Fitting a minibinder to the strands and loops of a DUF306 protein

A protein surface made of exposed strands and loops poses a mixed chemical problem. Its nonpolar side chains offer something to cover, but they lie among charges and backbone groups that are comfortable in water. A binder that pushes this water aside has to offer suitable partners in return.

The target here was a DUF306 domain-containing protein from Microbacterium, and the binder was a 64-residue minibinder with two helices joined by a loop. All structures and outcomes below were computed, and none was confirmed by experiment.

Target sequence: MSITIAAVLALTGCAGPQITSPVGEWVAVNDDDGSLSIRPDGTFTMTDASFNPLQGRDADNDFNATGTWLTARDNAEIALDFEEASQGSRDVEPRIYFVPFRSGTLRFQDAEGLFDIEFRLVDETSE

Starting binder sequence: SRQRARDERYLEALLRGREALEELGRKGEHPDVSPETFRSVLARAGFRVEEAIEETVAALEAQQ

Folding the sequences together gives this model.
């Protein structure tokens, strides 16, 4: 019985990493740079990012932003309201995104493939 | 056009996001932030989404 098997696996499953809150420090991975600090006071800060997700363009590790966040849809997404943003000395118009939030990954991507920027939660757990 | 397609996708995402915020508001609480922070941030996000919807619809109408 599939339900019974799933229940047994859940009961016998080890405590694997399960992210129930986005609060913490996130870093851009692959060939991208930047950090994203998500805080329990409802704020976030993105710092020295190599990409400007608000305008879909490369940055020279000089995209910076602050704003507020909330998880939604039972932690399937995080709403990131970029309330203040800049690239270098230039202000960038505020914008809100609803970003997939799964398995320690936040992913800013365009459906046409123009950009795909991934942040991963910094894991303090050793192997 | 590609610009029109991007605006249509953003509008779709905003409409889905508005539904998500409305659902979150019906729950009345959030596990990660205080009730005061939740109410404040939810209100701001709701306002931002409505503003973005209005602006995106206007952009799409201008592209017809």
């Amino acid at each position: 019985m599939s339900i019974t098997i799933a229940a047994v696996l859940a009961l016998t499953g080890c405590a694997g990493p399960q992210i129930t809150s986005p609060v913490g420090e996130w870093v851009a991975v692959n060939d991208d740079d930047g950090s994203l600090s998500i805080r329990p006071d409802g704020t976030f800060t993105m710092t020295d990012a190599s990409f400007n997700p608000l305008q879909g363009r490369d940055a020279d590790n000089d995209f910076n932003a602050t704003g507020t966040w909330l998880t939604a849809r039972d932690n399937a997404e995080i709403a990131l309201d970029f309330e203040e943003a800049s690239q270098g000395s230039r202000d960038v118009e505020p914008r809100i995104y609803f970003v997939p939030f799964r398995s320690g990954t936040l992913r800013f991507q365009d459906a046409e493939g123009l950009f795909d920027i991934e942040f991963r939660l910094v894991d303090e757990t050793s192997e | 056009s590609r610009q029109r397609a991007r605006d249509e996708r953003y509008l779709e995402a905003l409409l889905r996001g508005r539904e998500a915020l409305e659902e979150l508001g019906r729950k009345g609480e959030h596990p990660d932030v205080s009730p005061e922070t939740f109410r404040s941030v939810l209100a701001r996000a709701g306002f931002r989404v409505e503003e973005a919807i209005e602006e995106t619809v206007a952009a799409l109408e201008a592209q017809q």

In the starting model, the binder's first helix placed Y10 against the target's R95 and I96, while its loop met the target's W69, L70 and T71. The second helix laid nonpolar side chains over the target's T68, L70, I96 and F98, and both helices formed salt bridges to acidic target residues. Each trial edited the best design so far, called the baseline, and was compared with it.

Trial 1 made the edit V41L in the second helix, and predicted affinity stayed about the same. Valine had rested against the target's T68 and L70, and leucine kept both contacts while also reaching G42. Elsewhere, the binder's Y10 lost its hydrogen bond to target R95. There seemed to be room for a larger nonpolar side chain, but the baseline was kept.

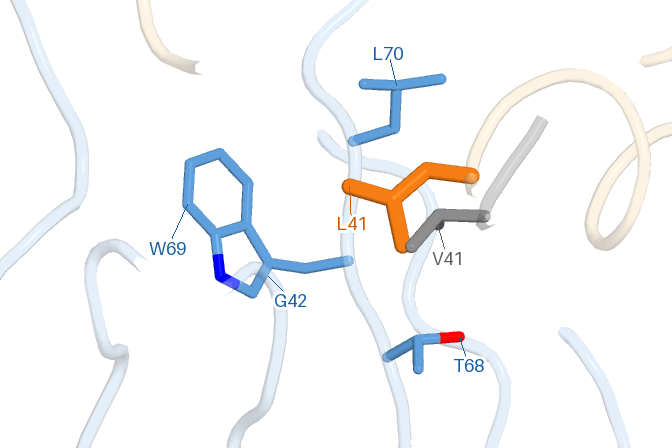
V41L is shown near target G42, T68, W69 and L70, with the old side chain in gray, the new one in orange and target residues in blue. Only one of the repeated predictions is pictured each time, with dashes for its possible hydrogen bonds; a bond that most other predictions lack is treated as absent in the text.

Trial 2, Y10I/E19D in the first helix, gave a large predicted loss. Tyrosine had lain against target R95 and hydrogen bonded to both that residue and the backbone of I96, whereas the binder's E19 only grazed target R73. The variant could not be placed reliably on the target. Removing tyrosine was the likelier cause, although this trial did not separate the edits.

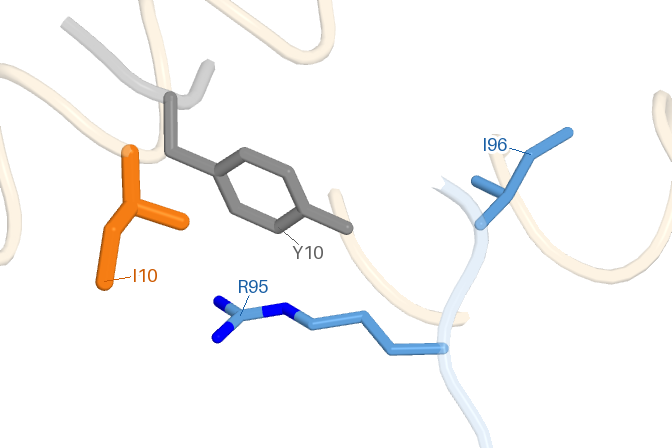
Y10I is shown with target R95 and I96.

In trial 3, V33E/E55F was predicted to bind far worse. In the binder's loop, V33 had touched target W69, and in its second helix, E55 had sat near the like charge of target E93. A new charge beside tryptophan may have cost more than any relief from repulsion, but with no dependable model of the complex, neither edit could be singled out.

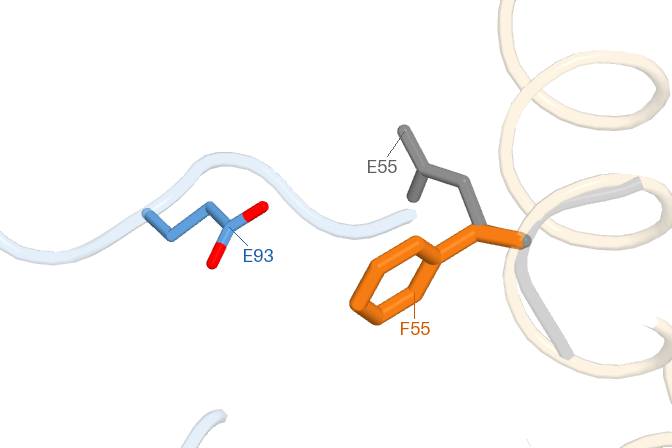
E55F is shown near target E93, with the variant laid onto the earlier design's pose.

Trial 4 introduced H30Y in the loop, and predicted affinity fell. Histidine had hydrogen bonded to both the side chain and the backbone of target T71. Tyrosine kept the backbone bond and added contact with target W69, but gave up the side-chain bond, and the link from binder Y10 to target R95 also lost its hydrogen bond. The smaller histidine ring probably suited the geometry around the threonine better.

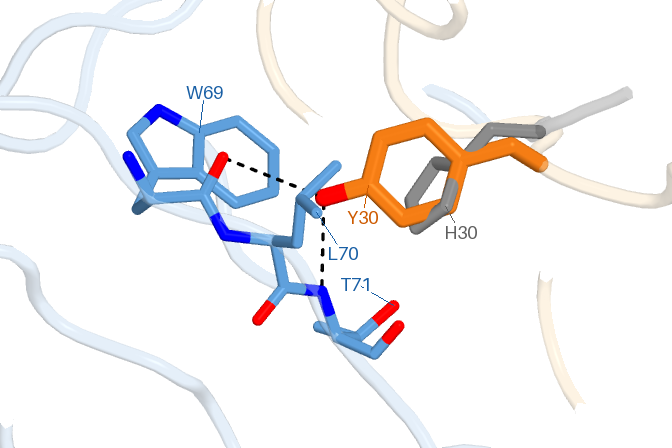
H30Y is shown with target W69, L70 and T71.

Trial 5, L42F in the second helix, was predicted to be damaging. Both side chains lay against target L70, so the local contacts did not explain the result. The hydrogen bond between binder Y10 and target R95 disappeared, but it had done so without penalty in trial 1.

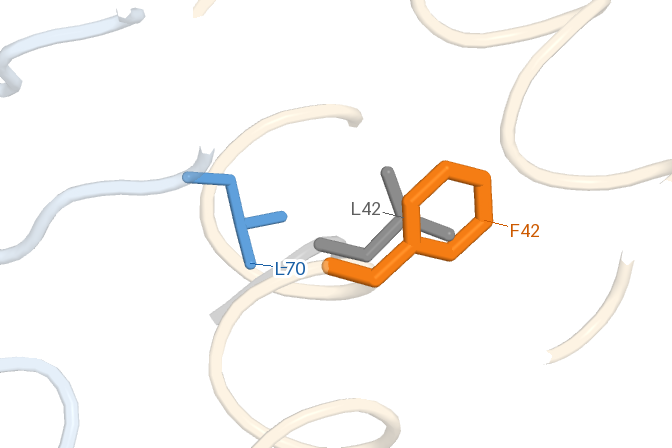
L42F is shown beside target L70.

With F38Y in trial 6, predicted affinity fell sharply. Phenylalanine in the second helix had sat against target L70, while tyrosine hardly reached it, and binder Y10 again lost its bond to target R95. The edit added only a hydroxyl, which suggested that this position had little room for the extra group or no partner to replace its water.

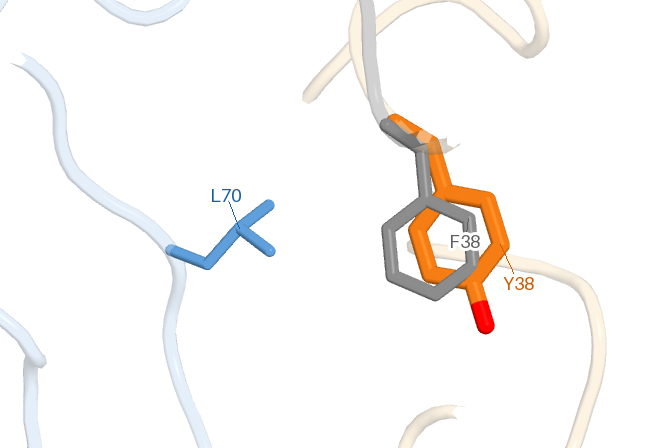
F38Y is shown beside target L70.

Trial 7 tested Y10R, which was predicted to bind worse. Tyrosine's packing and hydrogen bonds at target R95 and I96 gave way to a positive charge close to R95, itself positive. Lost contacts and repulsion plausibly outweighed a new contact between binder R48 and target P94.

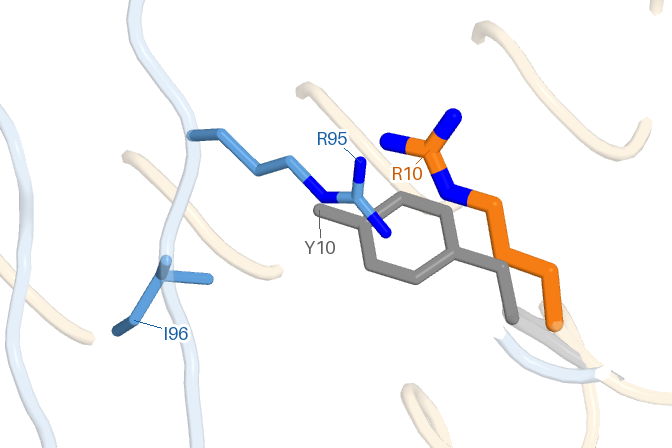
Y10R is shown with target R95 and I96.

In trial 8, L24A in the first helix was predicted to be tolerated, with no clear change. Leucine had covered part of target L70, whereas alanine only brushed T71. New contacts may have compensated, as binder L21 met target L70, binder D32 met target V23 and binder V33 met target P40. The edit was not carried forward.

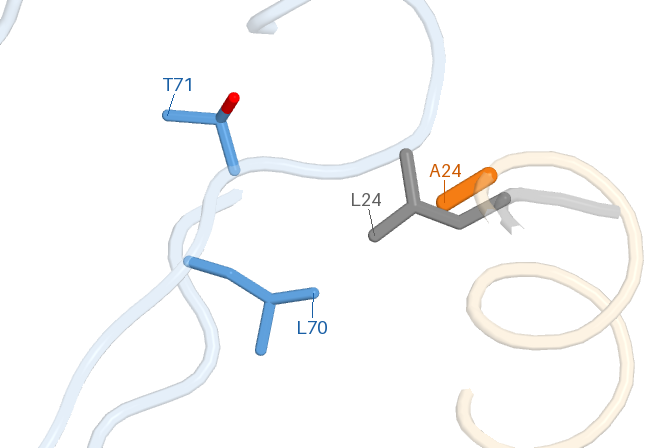
L24A is shown with target L70 and T71.

Trial 9 combined edits in both helices, A20Q/F38I, for a large predicted loss. The binder's A20 had fitted against target R73, and its F38 against target L70. Glutamine may have crowded the first spot, or isoleucine may have filled the second poorly, but the variant's placement was too uncertain to tell.

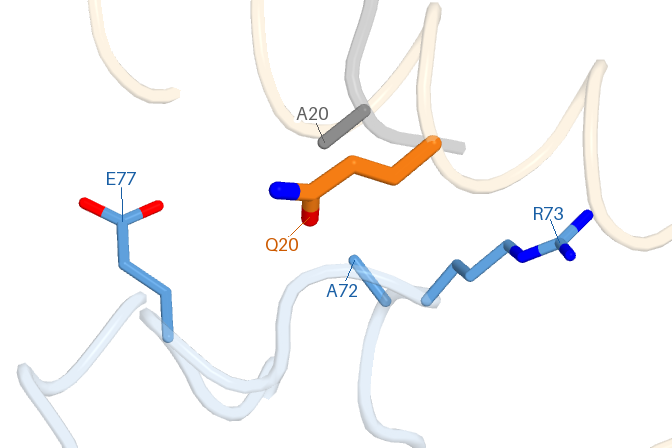
A20Q is shown with target A72, R73 and E77.

Trial 10, Y10L, was predicted to bind far worse. Leucine made only glancing contact with target R95 and had no hydroxyl to supply tyrosine's hydrogen bonds. Binder R48 picked up contact with target R95, while binder V33 lost target W69. Together with the isoleucine and arginine variants, this suggested that position 10 benefited from a flat ring with a polar tip.

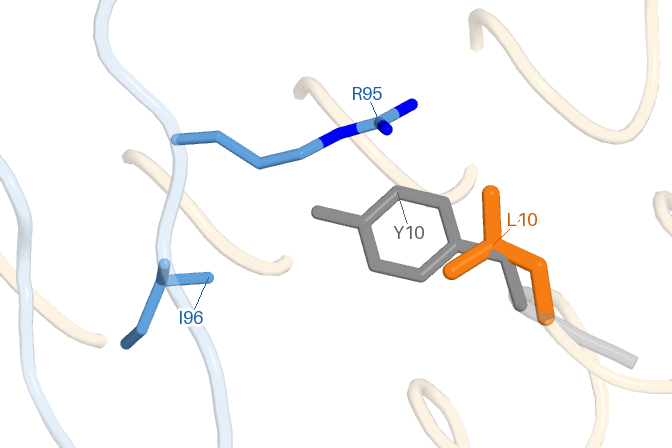
Y10L is shown with target R95 and I96.

Trial 11 placed E55P in the second helix and left predicted affinity essentially unchanged. The edit removed a negative charge near target E93, and proline made no lasting target contact. Binder Y10 also lost its bond to target R95. Either the repulsion mattered little or proline's tendency to disturb helices offset the relief. The starting design remained the baseline.

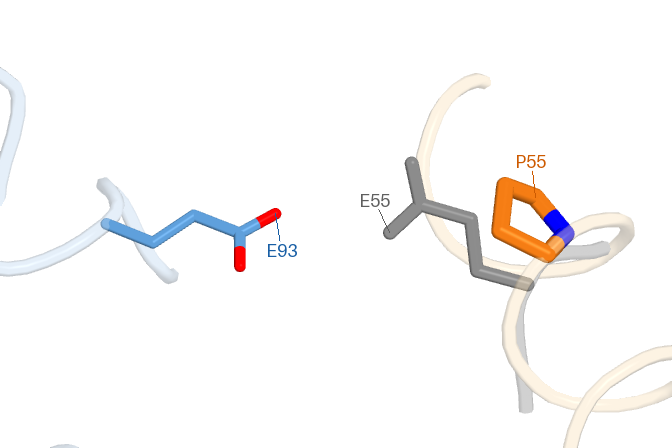
E55P is shown near target E93.

Trial 12 made the edit A13E in the first helix, and predicted affinity rose. Alanine had scarcely reached target F98, but glutamate lay against it and hydrogen bonded to its backbone. A strand's free backbone NH is a natural partner for a carboxylate, which probably explained the gain. Binder R48 also met target P94, while binder Y10 lost its bond to target R95. The A13E design became the baseline.

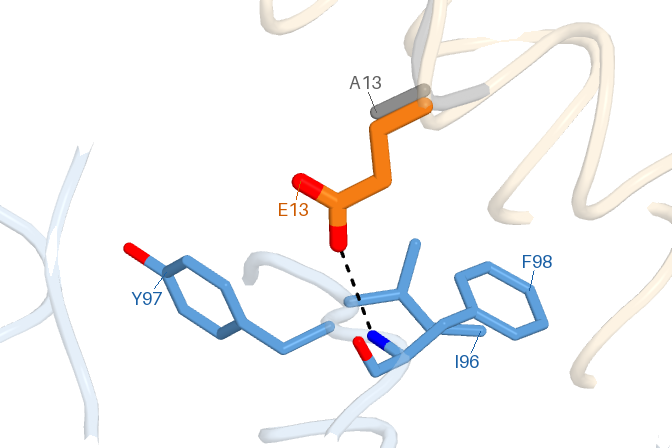
A13E is shown with target I96, Y97 and F98.

In trial 13, V41T was predicted to be strongly damaging. Threonine kept contact with target L70 but lost T68, and binder L24 lost a contact that it made with target A72 in the new baseline. Because threonine is nearly the same shape as valine, the likely problem was a hydroxyl in a place suited to a methyl group. That reading also fitted the earlier tolerance of leucine.

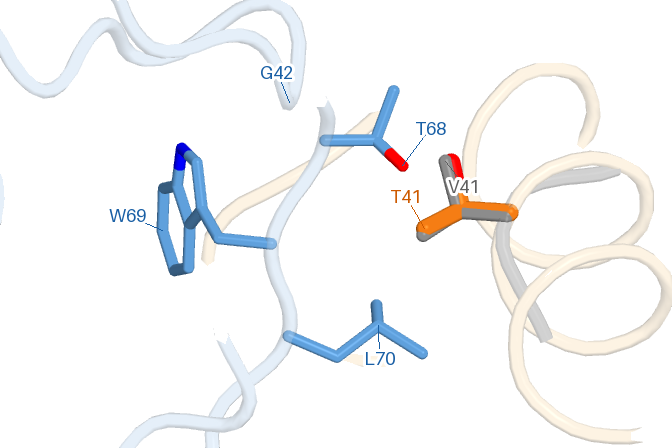
V41T is shown with target G42, T68, W69 and L70.

Trial 14, R9W in the first helix, was predicted to bind about as well as the baseline and was not kept. Arginine had touched target A111 and formed a salt bridge with E112, whereas tryptophan lay against D110 and A111. Binder Y10 gained contact with target Y97, and binder L24 lost target A72. Added packing seemed roughly to balance what was given up.

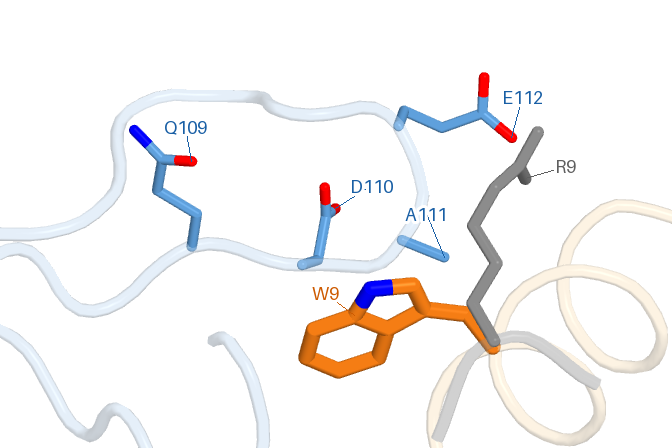
R9W is shown with target Q109, D110, A111 and E112.

Trial 15 tested E13I, a predicted loss. Isoleucine made only faint contact with target F98, and the hydrogen bond to that residue's backbone was gone. This supported the idea that glutamate's advantage over alanine came from its reach and polar end, which nonpolar bulk could not replace.

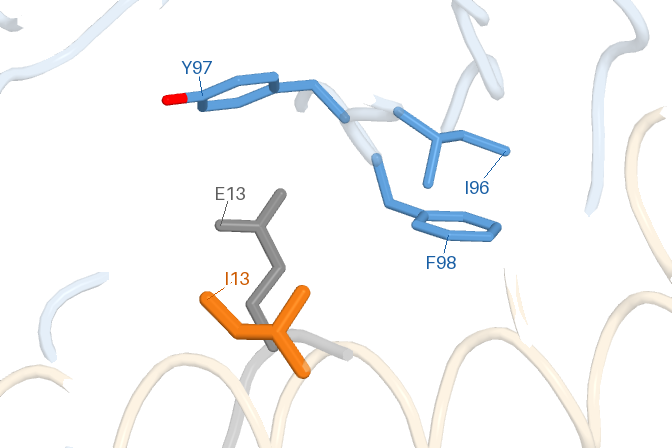
E13I is shown with target I96, Y97 and F98.

With R6V/D32Y in trial 16, predicted affinity fell steeply. R6, in the binder's first helix, had only skimmed target D110, but D32 in its loop had rested on target W69 and hydrogen bonded to T71. No trustworthy arrangement of the complex emerged. A bulky ring may have disrupted the loop's fit, though a contribution from R6V could not be excluded.

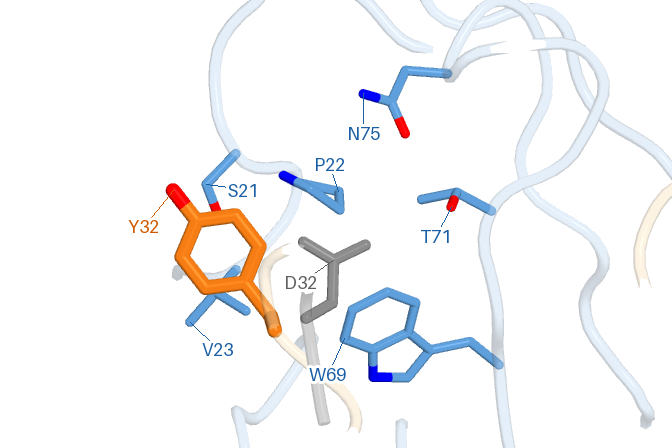
D32Y is shown with target S21, P22, V23, W69, T71 and N75.

Trial 17, V33H/V41I, was predicted to bind better. In the baseline, the binder's V33 had only brushed target P40, D41, G42 and L70. Histidine settled against target W69 and L70 and hydrogen bonded to the W69 backbone. Isoleucine at binder position 41 kept target T68 and L70 and added G42, while the binder's H30, F38 and L42 all lost their packing against target L70. Leucine at 41 had made the same contacts without a gain, which hinted that histidine mattered more, but neither edit was tested alone. Both were carried forward.

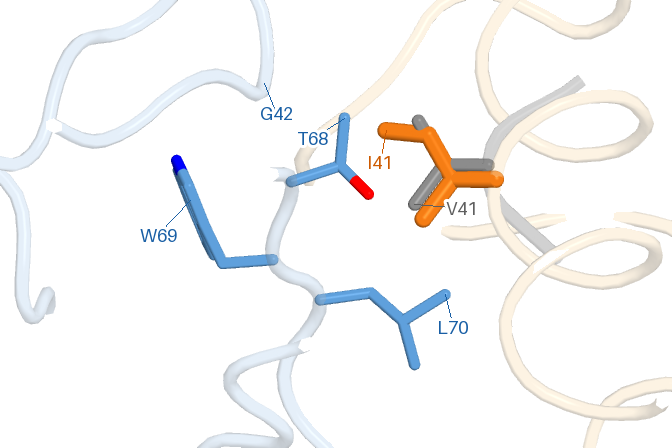
V41I is shown with target G42, T68, W69 and L70.

The best design overall was A13E/V33H/V41I. It was predicted to bind far better than the starting design, and its interface was modelled with confidence.

Final binder sequence: SRQRARDERYLEELLRGREALEELGRKGEHPDHSPETFRSILARAGFRVEEAIEETVAALEAQQ

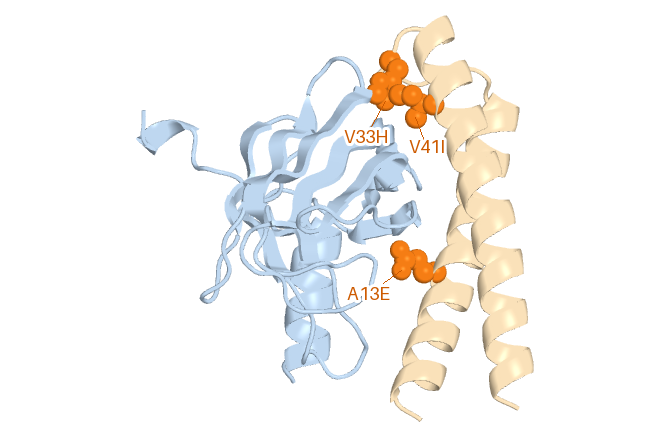
The whole final complex is shown with the target in pale blue, the binder in pale orange and the side chains that differ from the start as orange spheres.

The predictions favored a binder that hydrogen bonded to the target's strand backbone while covering the neighboring side chains. In the binder's first helix, that meant tyrosine at 10 and glutamate at 13, bonded to the backbone of target I96 and F98. The tyrosine's bond to target R95 appeared dispensable. In the binder's loop, it meant histidine at 30 and aspartate at 32 engaging target T71, with histidine at 33 reaching the W69 backbone, although the evidence for 32 and 33 came from paired edits.

In the binder's second helix, the predictions favored a branched nonpolar side chain at 41, over target T68 and L70. They also preferred phenylalanine at 38 and leucine at 42 to the replacements tried, even though both ended up without their packing on L70. Salt bridges from binder R2, R16, K27, R44 and R48 to target E112, E77, D74, E83 and D81, respectively, also featured in the final model but were never edited. Binder positions 9, 24 and 55 each tolerated a substitution. The changes to avoid, by these predictions, were replacing the tyrosine at 10, adding a hydroxyl at 38 or 41, putting larger aromatic side chains at 30 or 42, and trading the backbone hydrogen bond at 13 for nonpolar bulk.